Target, a type II toxin-antitoxin system RelE/ParE family toxin: MRVFKTKWFTKAAKSHAIKDSELCQAIEAVTQGKADDLGGGVYKKRLNQNRDRAIILAKGGVNWFYTFLYAKQDMANIDDRELAGFRELAKHYANLADEKITALIKRKELVEICHDCKK

Starting binder, a nanobody (VHH): EVQLLESGGGEVQPGGSLRLSCAASGFDFDFYQMSWYRQAPGKQREWVSTITLLGNTKYAESVKGRFTISRDNAKNTLYLQMSSLRAEDTAVYYCARRAPDSSGGRFGWTVDVWGQGTLVTVKP

The binder's CDR1 sits near target H92, K100 and R107, its CDR2 faces helical E88, and its CDR3 reaches an aromatic patch around F68 and F86. Residues are numbered sequentially along each chain, not by an antibody scheme, and all mutations are in the binder. Every structure and outcome here is computed, and none comes from an experiment.

Binder D30 rests on target H92 and forms a salt bridge with K100, while binder N56 hydrogen-bonds to target E88. What follows from D30->E with N56->D?

Predicted affinity holds steady, so the start remains the incumbent, the best design so far. E30 keeps both contacts and adds a backbone hydrogen bond to target H92, while D56 has no lasting contact. A gain and a loss may cancel, or both may be unimportant.

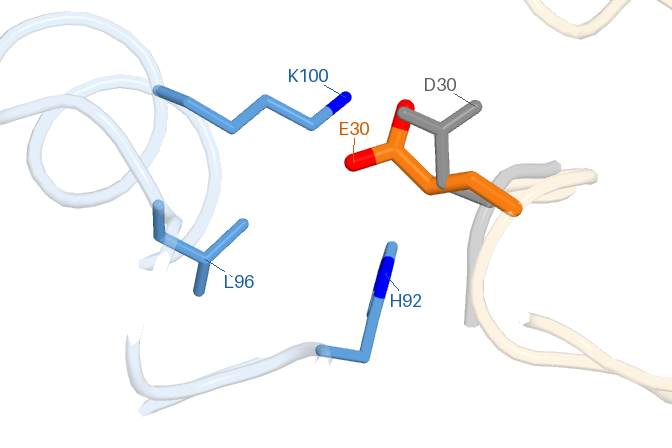
D30->E beside target H92, L96 and K100, with the old side chain gray, the new one orange and target residues blue. The close-ups each come from a single predicted structure, whose polar contacts are dashed; the text goes by what most predictions agree on, which may be fewer bonds.

In CDR3, S102 lies against target F68. What does S102->T do?

The complex is predicted to be about as stable, and the incumbent stays. Threonine only grazes target F68, L69 and Y70, so its extra methyl probably buries little surface.

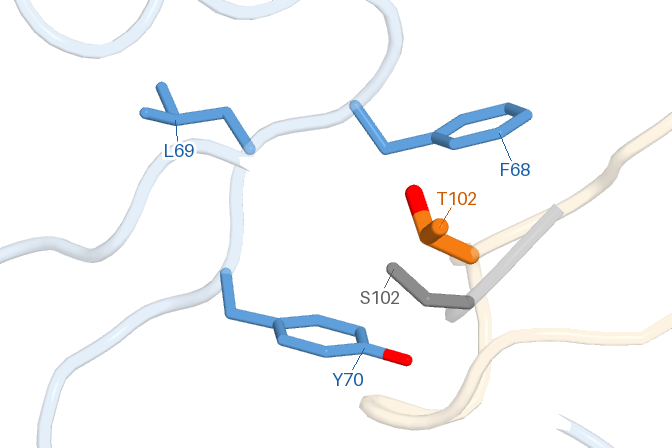
S102->T with target F68, L69 and Y70.

CDR2's L54 contacts target E88 and K91. How does L54->I fare?

Predicted affinity barely moves, and leucine is retained. Isoleucine touches target E88 but not K91, and binder W109 loses target L89. These losses do not explain the level result.

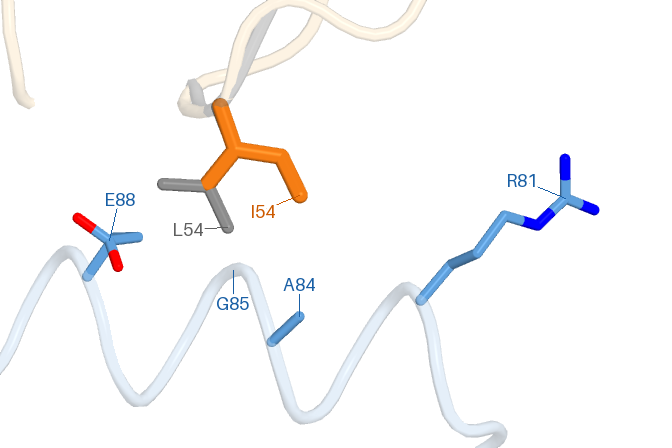
L54->I near target R81, A84, G85 and E88, with the old binder overlaid on the new pose.

What if N56->G removes the CDR2 side chain that hydrogen-bonds to target E88?

The design ties with the incumbent in predicted affinity and is set aside. Glycine makes no persistent contact, suggesting, as aspartate did, that this bond is dispensable.

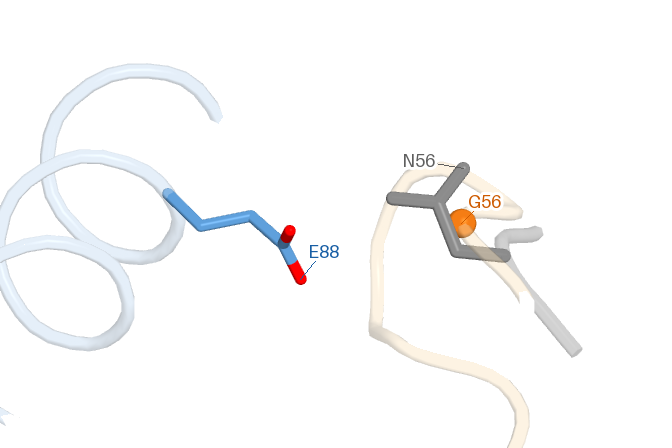
N56->G beside target E88.

Binder L53 brushes target E88 and L89, and binder S102 meets target F68. What comes of L53->Y with S102->K?

Predicted stability is much the same, and neither is kept. Tyrosine settles against target E88, L89 and H92, but lysine finds no steady partner. Binder D28 and R106 each lose a salt bridge and binder F31 loses target L96, possibly offsetting the new packing.

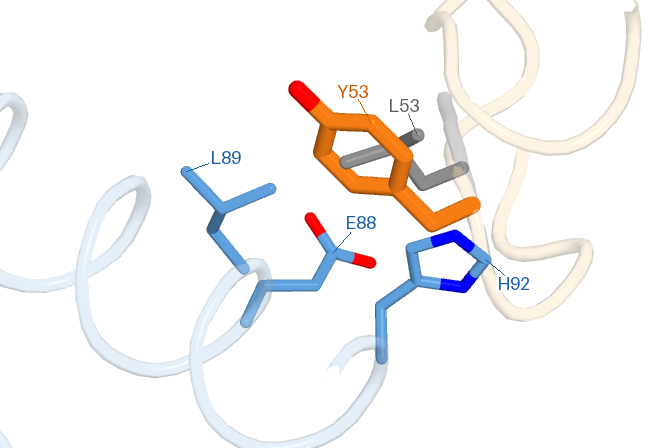
L53->Y with target E88, L89 and H92.

How does L53->I alone affect that light contact with target E88 and L89?

Predicted affinity rises, and this design becomes the incumbent. I53 nestles against target L89 and H92 and makes a backbone hydrogen bond to E88. Binder D30 gains a hydrogen bond to target H92, and binder W109 reaches target G85. Branching nearer the backbone may seat CDR2 better on the helix.

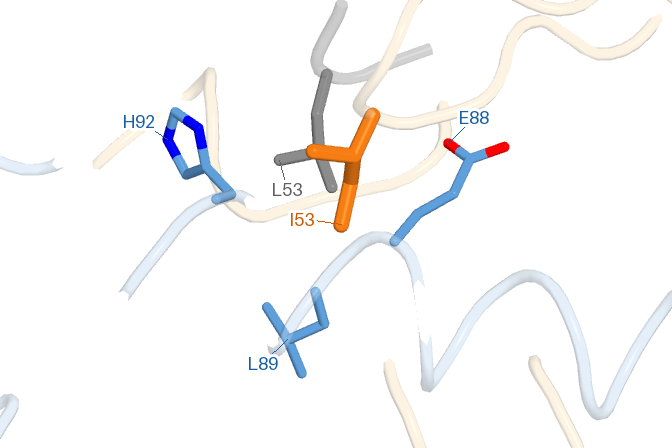
L53->I with target E88, L89 and H92.

Binder L54 now has a backbone hydrogen bond to target E88, besides touching E88 and K91. What does L54->I do in this setting?

It is predicted to destabilize the complex, so leucine stays. Position 54 retains only its packing against target E88, and binder D30, T52 and I53 lose hydrogen bonds too. A swap tolerated earlier apparently costs more once there is a larger network to disturb.

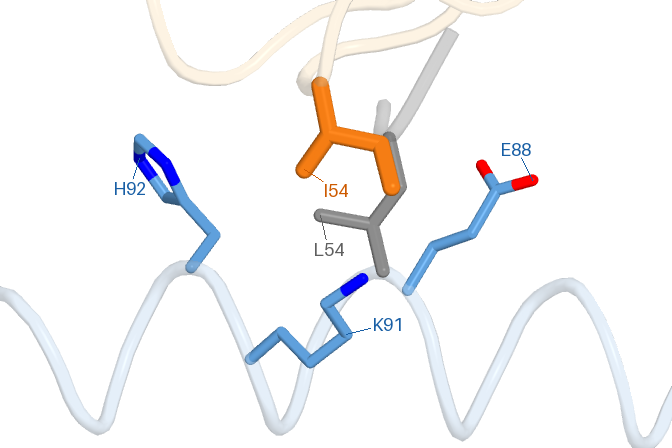
L54->I with target E88, K91 and H92.

Binder D30 engages target H92 and K100, while CDR3's D101 skims target F68. What happens with D30->E and D101->S?

The pair is predicted to stabilize the complex, and both enter the incumbent. Their contacts are essentially unchanged and offer no explanation. Longer reach at 30 or less charge beside an aromatic ring could help, but neither mutation is tested alone.

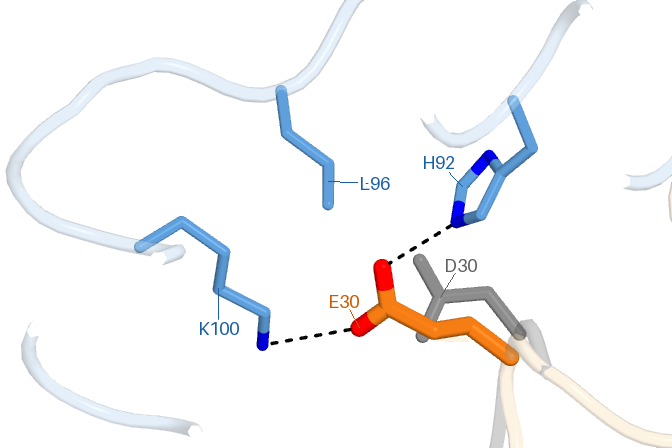
D30->E with target H92, L96 and K100.

Binder S102 still leans on target F68. Does S102->I change matters?

Predicted affinity stays level, and serine remains. Isoleucine contacts target F68, Y70 and D74, but binder R106 loses its salt bridges to target D79 and E82. The extra packing seems to bring no net benefit.

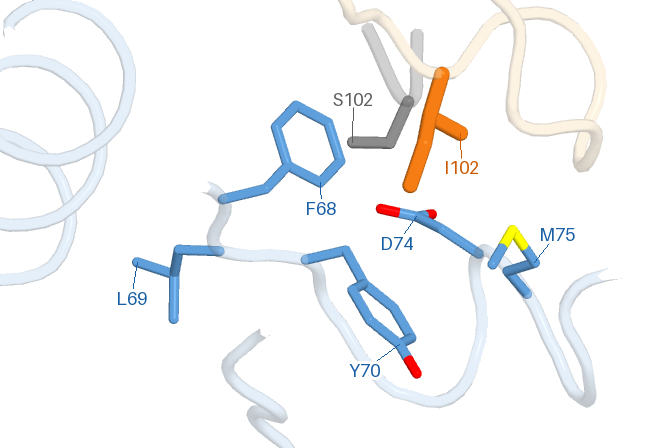
S102->I among target F68, L69, Y70, D74 and M75.

CDR3's R106 pairs with target D79 and E82, close to the like-charged R81. What is the effect of R106->I?

There is no clear shift in predicted affinity, so the incumbent stands. Isoleucine merely brushes target D74. The salt bridges may be worth little once nearby repulsion and the cost of shedding water are counted.

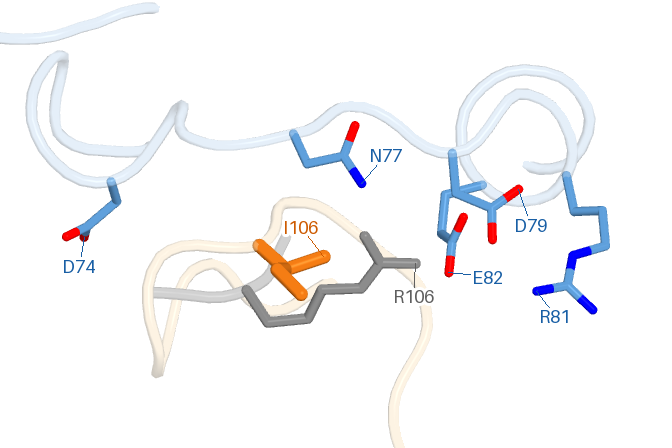
R106->I near target D74, N77, D79, R81 and E82.

Binder I53 engages target E88, L89 and H92, and binder S101 lightly touches target F68. Where do I53->R and S101->M lead?

Predicted affinity falls sharply, and both are discarded. The binder cannot be placed reliably, so its contacts are unknown. A long, charged arginine may fit poorly against target L89, though methionine could share the blame.

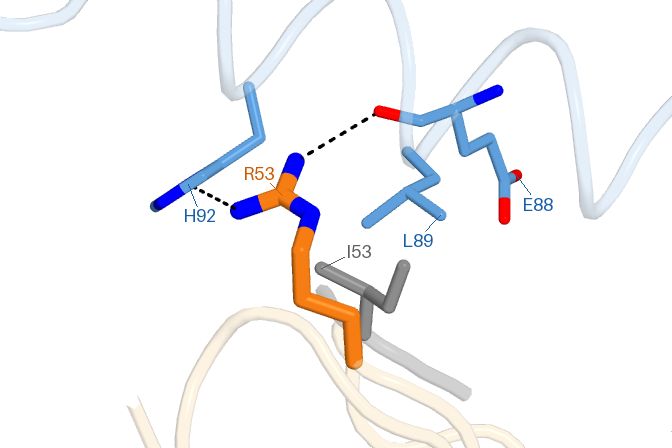
I53->R with target E88, L89 and H92.

Binder L54 lies along target E88 and K91, with a backbone hydrogen bond to E88. What about L54->D?

This mutation is predicted to destabilize the complex greatly and is dropped. Aspartate puts a negative charge beside target E88, and the backbone bonds from binder positions 53 and 54 disappear. Repulsion and lost packing against target K91 are the likely causes.

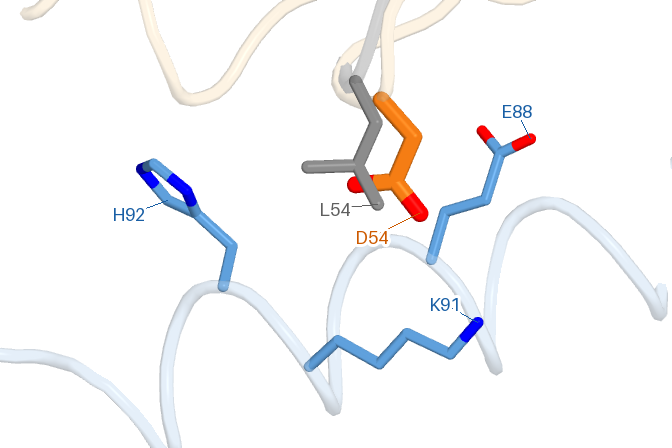
L54->D with target E88, K91 and H92.

In CDR1, E30 hydrogen-bonds to target H92 and pairs with K100. How does E30->W compare?

A steep fall in predicted affinity leaves glutamate in place. Tryptophan still rests on target H92 but makes neither polar interaction, and binder F31 and I53 each lose a contact. This spot appears to prefer an acid to aromatic bulk.

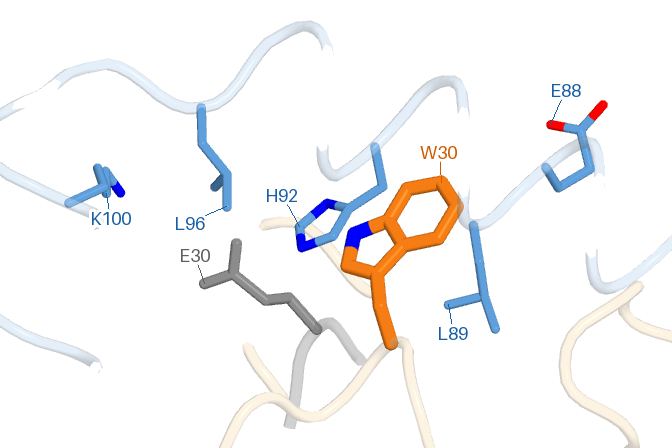
E30->W near target E88, L89, H92, L96 and K100.

CDR3's P100 touches target W8, F68 and F86. What does P100->W bring?

Predicted affinity rises, making this the incumbent. W100 spans target F68, E82, G85, F86 and L89, and binder Q33 gains a hydrogen bond to target E88. The broad ring probably fills space between strand and helix, outweighing lost contacts with target W8.

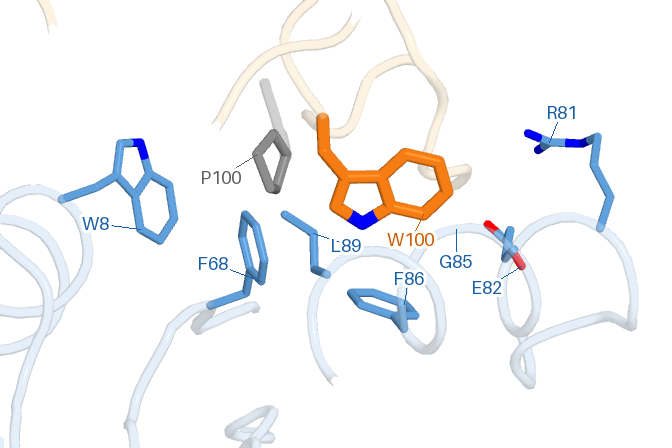
P100->W among target W8, F68, R81, E82, G85, F86 and L89.

Further along CDR3, W109 presses against target E88 and L89. What results from W109->F?

The complex is predicted to be far less stable, so tryptophan stays. Phenylalanine only grazes target G85, and binder R106 loses its hydrogen bond to the backbone of target N77. The smaller ring seems unable to cover the same stretch of helix.

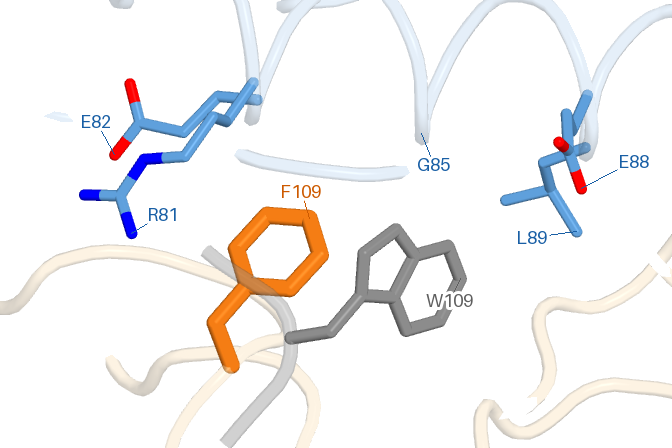
W109->F near target R81, E82, G85, E88 and L89.

Binder W100 spans target F68, E82, G85, F86 and L89. Binder F107 contacts target F68, Y70, M75, E82 and F86, with backbone hydrogen bonds to R81 and E82. How do W100->I and F107->W fare together?

Predicted affinity falls a long way, and the incumbent is retained. I100 no longer reaches target G85 or L89, while W107 adds target I78 but loses the bond to R81. A gap at 100 or crowding at 107 could be responsible, and this design cannot separate them.

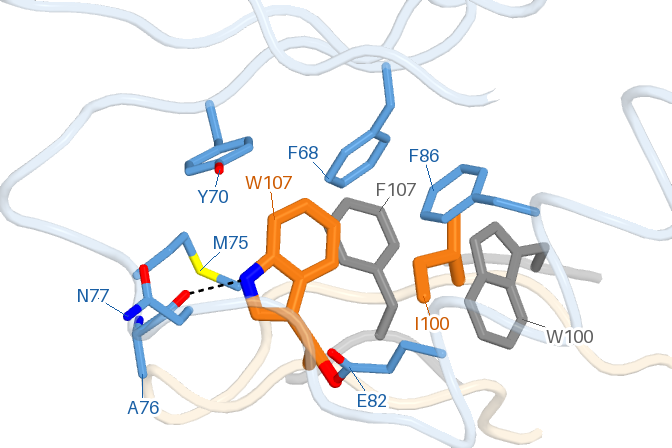
F107->W and W100->I with target F68, Y70, M75, A76, N77, E82 and F86.

The best design overall carries D30->E, L53->I, P100->W and D101->S, with a confidently modelled interface and predicted affinity far above that of the start: EVQLLESGGGEVQPGGSLRLSCAASGFDFEFYQMSWYRQAPGKQREWVSTITILGNTKYAESVKGRFTISRDNAKNTLYLQMSSLRAEDTAVYYCARRAWSSSGGRFGWTVDVWGQGTLVTVKP

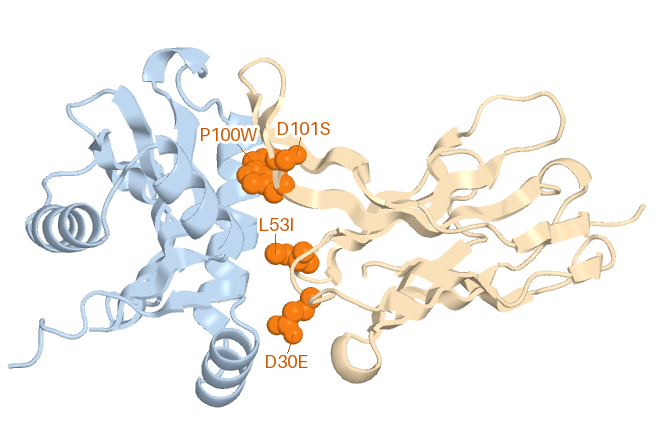
The whole final complex, with the target pale blue, the binder pale orange and side chains that differ from the start as orange spheres.

The predictions favor a binder that covers the target helix from E82 to H92 and the neighboring strand at F68. In CDR3, that means large aromatics: W100, F107 and W109. In CDR2, it means isoleucine at 53, against target L89 and H92, and leucine at 54, along target E88 and K91. In CDR1, an acid at 30 pairs with target K100, while binder F31 covers target Y93, L96 and L104.

Binder positions 56, 102 and 106 tolerate the mutations tried, without predicted gain. The predictions disfavor aspartate or isoleucine at 54, tryptophan at 30, a smaller ring at 109, and the pairings of I53->R with S101->M and W100->I with F107->W.